The starting design is a nanobody modelled against ribosome hibernation promoting factor. Its CDR2 and nearby framework lie across the target's strands, CDR1 meets an adjoining loop, and CDR3 reaches over to a helix.

Target sequence: MKVTIQSIHFTAADRLKSYIQKKCDKLDQFFDRIIEGTVVLKVQQEVKNANKHVEIKLMVPGDLLIAKEEAKTFEAAVDLATDKLKLQLKKYKEKIRSREAI

Starting nanobody: QVQLQESGGGLVQPGGSLRLSCAASGSISSINVMGWYRQAPGKQRELVAAITSRGITMYADSVKGRFTISRDNAKNTVYLQMNSLKPEDTAVYYCTAGDRRTLVLYWGQGTQVTVSS

The predicted pose of the binder on its target:
């Protein structure tokens, strides 16, 4: 899927951008009508531990899905956020299957 | 069937403002996400902004801080306030509406926005 990555007050390394893209691309396995996503990366200066903040929004035809997570690394926060989105996407897939049965 | 009626496009000078409106009618009880895409000549269509009935928003990076999406749920109408317009914002702007039950995405016919001195 197309993913736009924004880092707040820092420059994200290419390895991190590639990791984020790879993790988001795996979400297409759970729902094949994801239109696009946005990822916002922020370091929370007032938090000493687990201060890497990630927000992921996914546009699907009927909704905007959102997950927010914090962790010690951006990669860990991305993992947590994509896990939450996977659950939301599975719910959408089940809704489609239920409507097709009618 | 959902019909989308766009208005508010036109010609404006750089630094100017426009407000786009789009009203949805027809079978709209499950319309949740509404938004705007744009397409400049020779370029791919791109998301500008989207908003859900609960107020969750998404913006393209290129318009953050200059454009504001809002909606009136009672009127099933979405608005795009475009401030500090640049020549790069010149495009056809398409309204969209997504049905949460059917997952169908509806498209308006488009309204031209031209930013030129």
């Amino acid at each position: 899927m197309k993913v736009t990555i924004q880092s707040i007050h820092f420059t994200a390394a290419d390895r991190l951008k590639s990791y984020i893209q790879k993790k988001c691309d795996k979400l297409d396995q759970f729902f094949d009508r994801i239109i696009e996503g946005t990822v916002v990366l922020k370091v929370q200066q007032e938090v000493k531990n687990a201060n890497k903040h990630v927000e992921i929004k996914l546009m699907v035809p009927g909704d905007l899905l959102i997950a927010k997570e914090e962790a010690k690394t951006f990669e860990a926060a991305v993992d947590l956020a994509t896990d939450k989105l996977k659950l939301q996407l599975k719910k959408y897939k089940e809704k489609i299957r239920s409507r097709e049965a009618i | 069937q959902v019909q989308l009626q766009e208005s508010g496009g036109g010609l404006v000078q750089p630094g100017g403002s426009l407000r786009l409106s789009c009203a949805a009618s027809g079978s709209i009880s499950s319309i949740n996400v509404m938004g705007w895409y744009r397409q400049a000549p020779g370029k791919q269509r791109e998301l500008v902004a989207a908003i859900t009935s609960r107020g969750i928003t998404m913006y393209a990076d290129s318009v953050k801080g200059r454009f504001t999406i809002s909606r009136d749920n009672a009127k099933n109408t979405v608005y795009l306030q475009m401030n500090s317009l640049k020549p790069e914002d010149t495009a056809v702007y398409y309204c969209t509406a997504g049905d949460r039950r059917t997952l169908v995405l509806y498209w308006g016919q488009g309204t031209q926005v031209t930013v030129s001195s």

Nothing here was measured: the structures and the effects on binding are all computational predictions. Residues are numbered sequentially along each chain, not by an antibody scheme.

At the centre, binder Leu47, Ala50 and Met58 gather around target Met59, while binder Thr52, Ile56 and Met58 cover target Leu64. Binder Asn32 and Val33 meet the target's turn at Gly62 and Asp63. Further out, binder Thr57 and Lys64 hydrogen-bond to target Lys57 and Gln6 respectively, and binder Arg101 and Leu103 lean on the helix. Each variant is made from the best design so far, the incumbent, and every mutation is in the binder.

The first variant is Ala50Trp/Thr52Tyr, replacing small residues that rest on target Met59 and Leu64 respectively. Predicted affinity decreases sharply. The nanobody can no longer be placed reliably, so there are no new contacts to read. Two aromatic rings probably overfill this close-fitting region, though neither can be blamed individually.

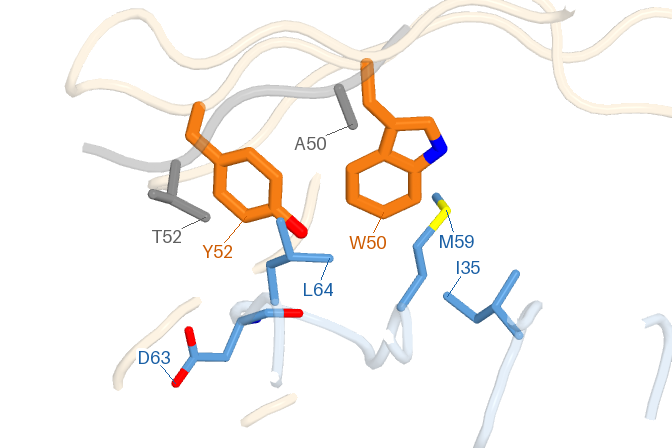
Ala50Trp/Thr52Tyr, with old side chains in gray, new ones in orange, and target Ile35, Met59, Asp63 and Leu64 in blue. Dashes in these pictures mark polar contacts in a single prediction; the description keeps to bonds found in a majority of the models.

Ile56Val trims a CDR2 side chain that lies against target Leu64. Computed binding is essentially unchanged, and Ile56 stays. Valine touches both Leu64 and Ile66 of the target, suggesting that a slightly smaller aliphatic group serves this hydrophobic patch about equally well.

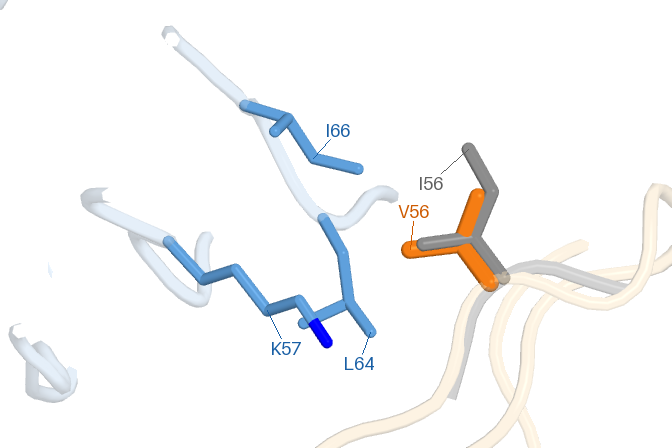
Ile56Val beside target Lys57, Leu64 and Ile66.

In CDR3, Arg100Lys alters a residue that only grazes target Gly62, Asp63 and Tyr92. The variant is level with the incumbent by the score and is not kept. A backbone hydrogen bond to target Lys95 appears, but brings no evident benefit to an exchange that preserves the positive charge.

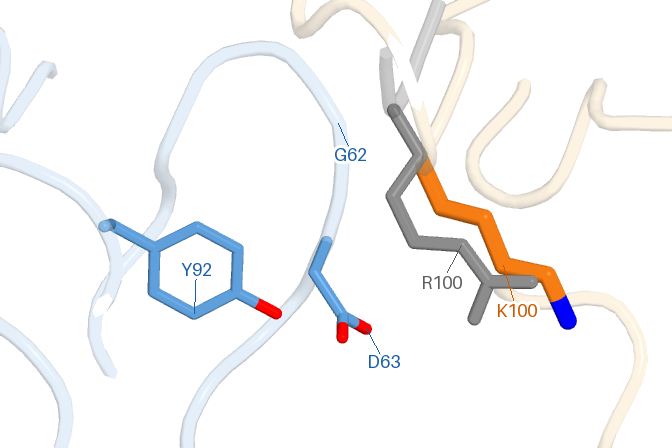
Arg100Lys with target Gly62, Asp63 and Tyr92.

Met58Ile changes a side chain that stretches across target Glu36, Gly37, Thr38, Met59 and Leu64. This is expected to be a weaker binder. Isoleucine keeps target Thr38 and Leu64 and picks up Lys57, but lets go of the others, including Met59. A shorter, branched residue probably cannot follow the sheet as flexible methionine does.

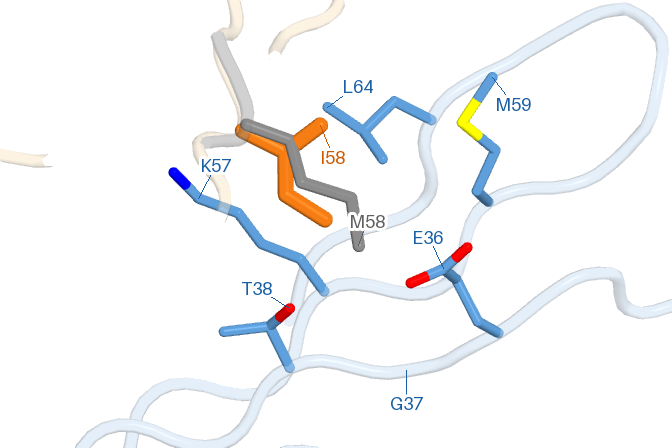
Met58Ile among target Glu36, Gly37, Thr38, Lys57, Met59 and Leu64.

Gly98Ser adds a side chain where CDR3 skims target Pro61 and Gly62. Computed binding goes down. Serine merely brushes Gly62, while binder Arg101 loses its backbone hydrogen bond to target Arg99 and binder Leu103 comes off target Tyr92. These distant losses suggest that glycine permits a loop shape that presents CDR3 to the helix.

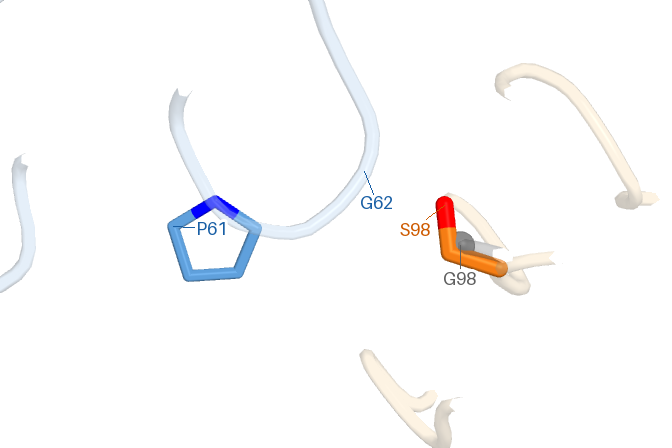
Gly98Ser next to target Pro61 and Gly62.

Arg101Trp/Leu105Glu replaces both the arginine that lies against target Arg99, with a backbone hydrogen bond to it, and a leucine at the fringe of target Ile35 and Pro61. The pair is expected to hurt badly. No dependable binding arrangement emerges. The bulky ring or the new negative charge near nonpolar surface could be responsible, but their effects cannot be separated.

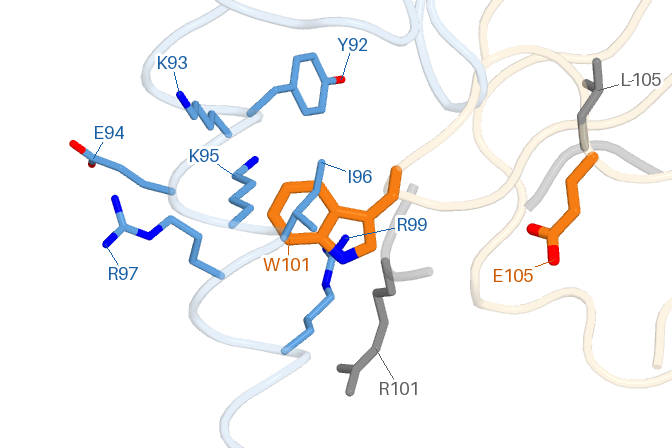
Arg101Trp/Leu105Glu laid onto the earlier design's pose, with target Tyr92 through Arg97 and Arg99.

Leu103Tyr puts an aromatic ring where leucine nestles among target Phe31, Tyr92 and Ile96. Predicted affinity decreases. Tyrosine retains those neighbours and adds target Arg33, so the contacts alone do not explain the loss. The patch may simply suit a compact, wholly nonpolar side chain.

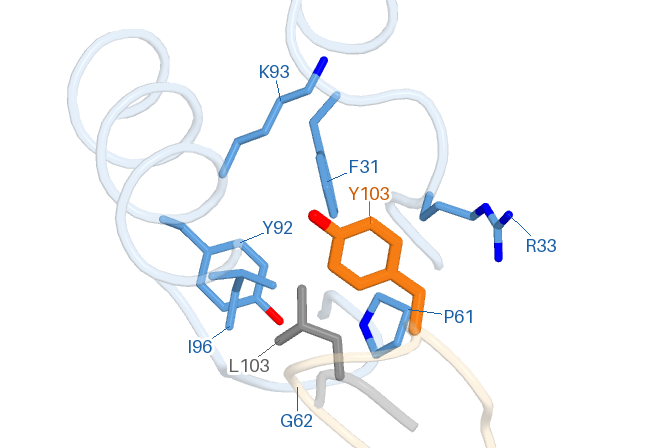
Leu103Tyr with target Phe31, Arg33, Tyr92, Ile96 and their neighbours.

Val33Leu, still on the starting design, lengthens a CDR1 residue that sits on target Gly62 and Asp63. Predicted affinity increases, and this variant becomes the incumbent. Leucine holds the turn and also reaches target Met59 and Leu64, probably burying more of the central hydrophobic surface. Binder Meт58 adjusts too, gaining target Lys57 while leaving Glu36 and Gly37.

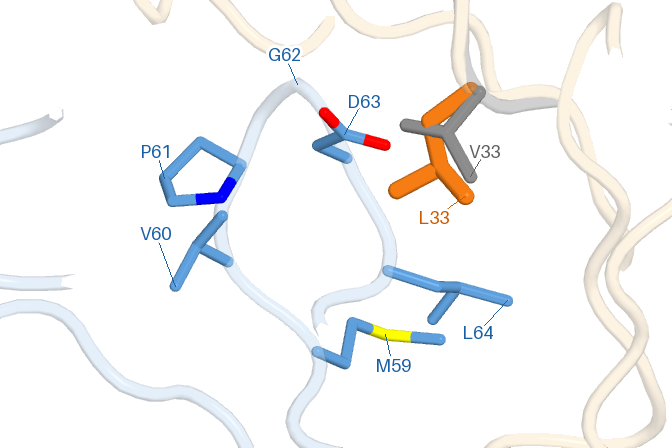
Val33Leu against the target segment from Met59 to Leu64.

Leu33His then places a polar ring where leucine spans target Met59, Gly62, Asp63 and Leu64. The result is far inferior by the score, and Leu33 stays. Histidine hydrogen-bonds to the backbone of target Val60 and Pro61 and touches Met59, Pro61 and Asp63, but loses Gly62 and Leu64. The new bonds apparently do not repay the cost of stripping water from the ring and giving up hydrophobic packing.

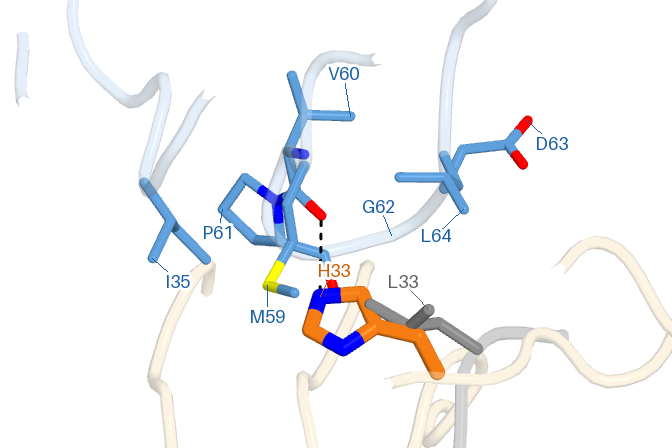
Leu33His with target Ile35 and Met59 through Leu64.

Thr52Asn exchanges one small polar residue for another at a position resting on target Leu64. Computed binding goes up, and Asn52 is carried forward with Leu33. Asparagine hydrogen-bonds to target Asp63 and the backbone of Leu64, while binder Tyr37 and Ala50 settle against target Met59. The amide seems to have the reach to satisfy polar groups along this strand without crowding it.

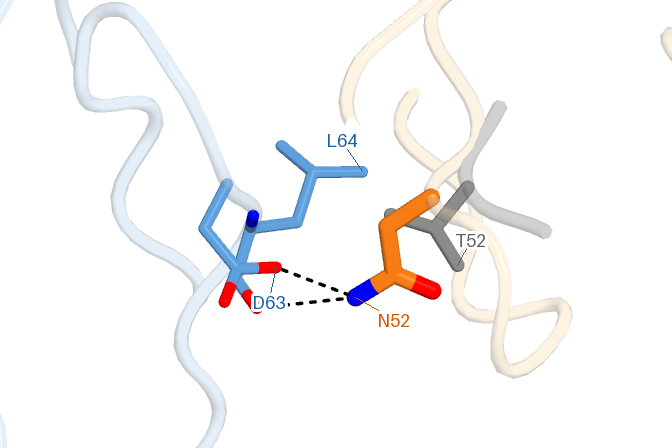
Thr52Asn beside target Asp63 and Leu64.

Leu33Ile/Tyr59Ile changes the leucine covering target Met59, Gly62, Asp63 and Leu64, along with a tyrosine in glancing contact with target Thr38. The variant is expected to be a weaker binder and is dropped. Binder Ile33 keeps the same partners, and binder Ile59 has no consistent contact. Branching closer to the backbone may fit less well at position 33, or the tyrosine may support CDR2; the pair leaves this open.

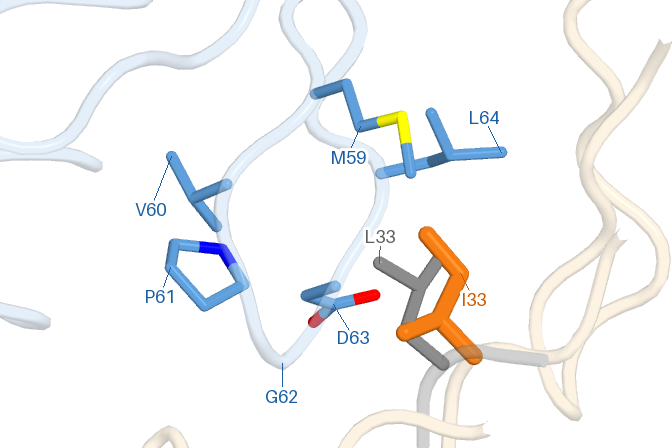
Leu33Ile alongside target Met59 through Leu64.

Arg54Val removes a charged CDR2 side chain that only just reaches target Leu64. Predicted affinity holds about steady, so the incumbent stands. Valine makes no lasting contact, although binder Leu33 now also touches target Pro61. Position 54 appears to contribute little.

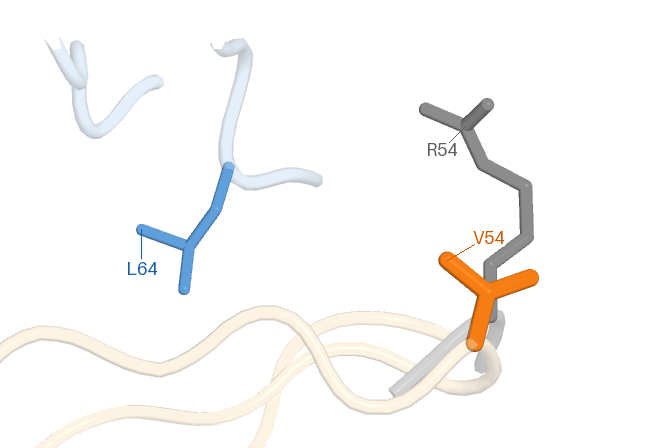
Arg54Val near target Leu64.

Thr57Ile/Gly98Met alters the threonine whose backbone bonds to target Lys57 and the glycine beside target Pro61 and Gly62. Computed binding goes down steeply. The backbone bond survives and methionine presses against Pro61 and Gly62, but binder Tyr37 and Ala50 lose target Met59, and binder Leu47 loses target Glu36. Binder Arg100 also comes close to the like charge of target Lys95. Bulk at position 98 may lever the nanobody off the sheet, which would agree with the poor showing of serine there, but Thr57Ile could share the blame.

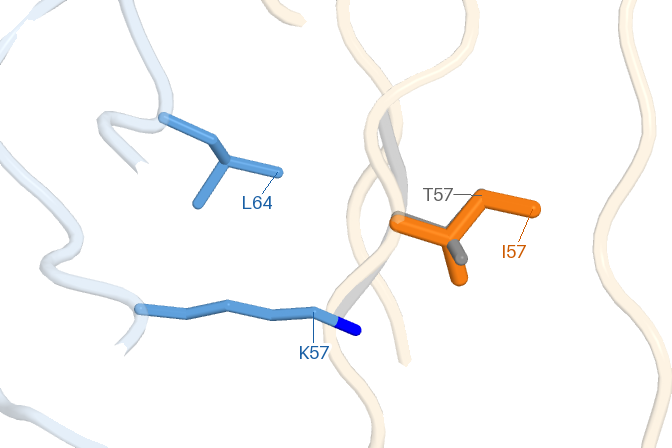
Thr57Ile with target Lys57 and Leu64.

Asn32Lys replaces the CDR1 amide that hydrogen-bonds to target Asp63 and the backbone of Gly62. The mutation is expected to hurt. Lysine loses both bonds and hardly meets either residue. Although a positive charge near aspartate looks attractive, this turn seems to need the short reach and geometry of asparagine.

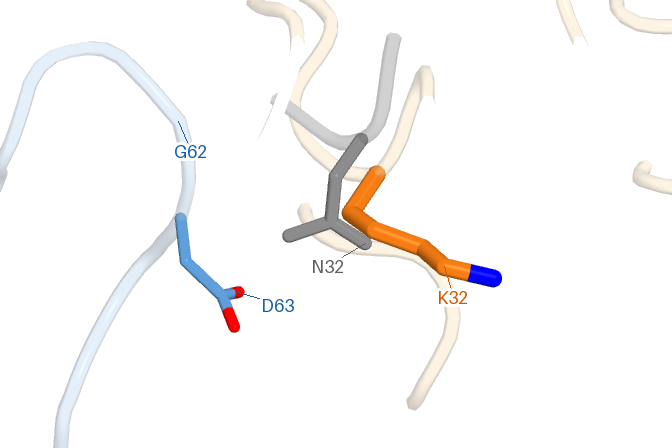
Asn32Lys at target Gly62 and Asp63.

Asp99Phe swaps an acid for an aromatic ring at the margin of target Pro61, Gly62 and Tyr92. There is no appreciable change in computed binding, and it is not adopted. Phenylalanine itself stays peripheral. Binder Arg101 gains target Lys95 and binder Thr102 makes a backbone hydrogen bond to target Tyr92, while binder Leu103 leaves target Pro61 and Tyr92. The gains and losses plausibly cancel.

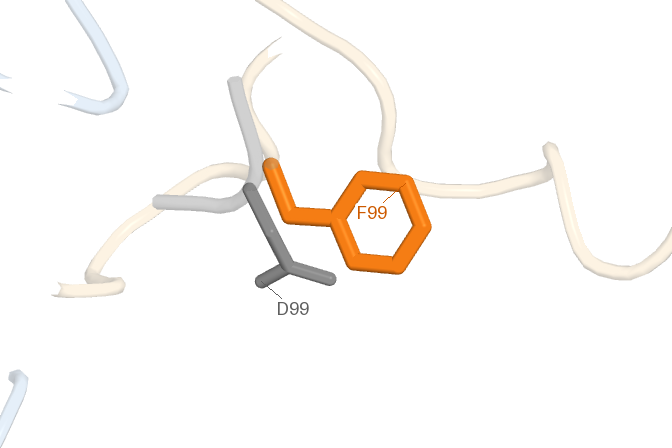
Asp99Phe, with no target residue close enough to be drawn.

Ile56Leu/Asp99Ser combines a change to the isoleucine, which now lies on target Leu64 and Ile66, with a small neutral replacement for that same marginal aspartate. The variant is superior by the score and becomes the incumbent. Both new residues keep their predecessors' partners, and binder Leu103 loses target Pro61 and Tyr92, so the contacts offer no clear explanation. A better leucine fit or removal of the charge could contribute, but neither mutation was tested alone.

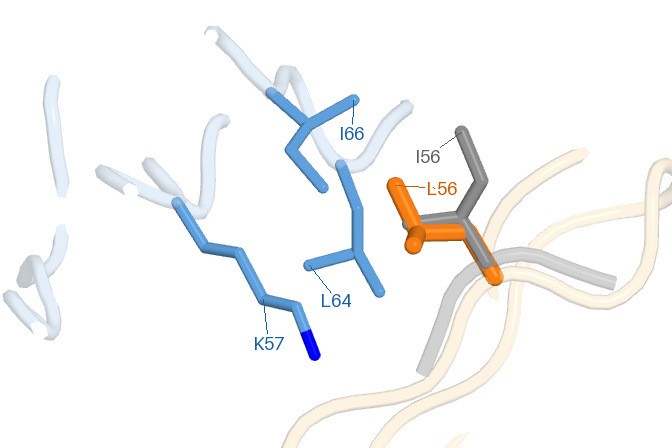
Ile56Leu beside target Lys57, Leu64 and Ile66.

The best design overall is therefore Val33Leu/Thr52Asn/Ile56Leu/Asp99Ser. It is expected to be a much stronger binder than the starting nanobody, and its interface is modelled with confidence.

Final nanobody: QVQLQESGGGLVQPGGSLRLSCAASGSISSINLMGWYRQAPGKQRELVAAINSRGLTMYADSVKGRFTISRDNAKNTVYLQMNSLKPEDTAVYYCTAGSRRTLVLYWGQGTQVTVSS

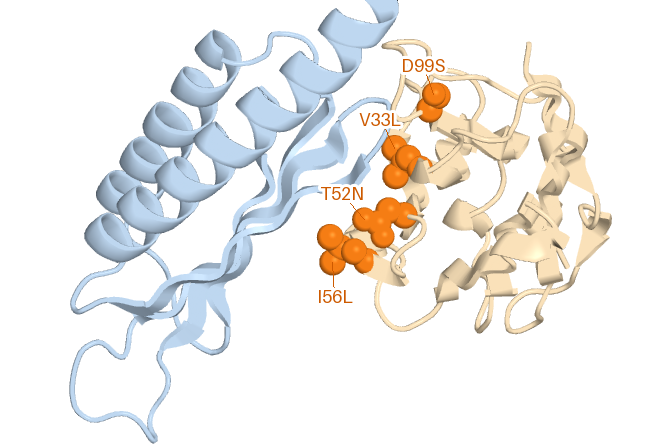
The whole final complex, with the target in pale blue, the binder in pale orange and the side chains that differ from the start as orange spheres.

For this target, the predictions favor close, largely aliphatic packing over its Met59, Leu64 and Ile66. On the binder, that means leucine at 33, flexible methionine at 58 and an aliphatic residue at 56, supported by Tyr37, Leu47 and a small Ala50. Beside this patch, target Asp63 and the neighbouring backbone are best served by short amides, supplied by binder Asn32 and Asn52. In CDR3, the predictions favor glycine at 98 and leucine at 103, the latter against target Phe31 and Ile96. Binder positions 54, 99 and 100 appear more tolerant.

The changes to avoid, by the same predictions, are a polar ring at binder position 33, lysine at 32, isoleucine at 58, tyrosine at 103 and added bulk at 98. Paired aromatics at 50 and 52 and the Arg101Trp/Leu105Glu combination are strongly disfavored as well. Extra hydrogen bonds seem most useful here when they leave the central hydrophobic packing intact.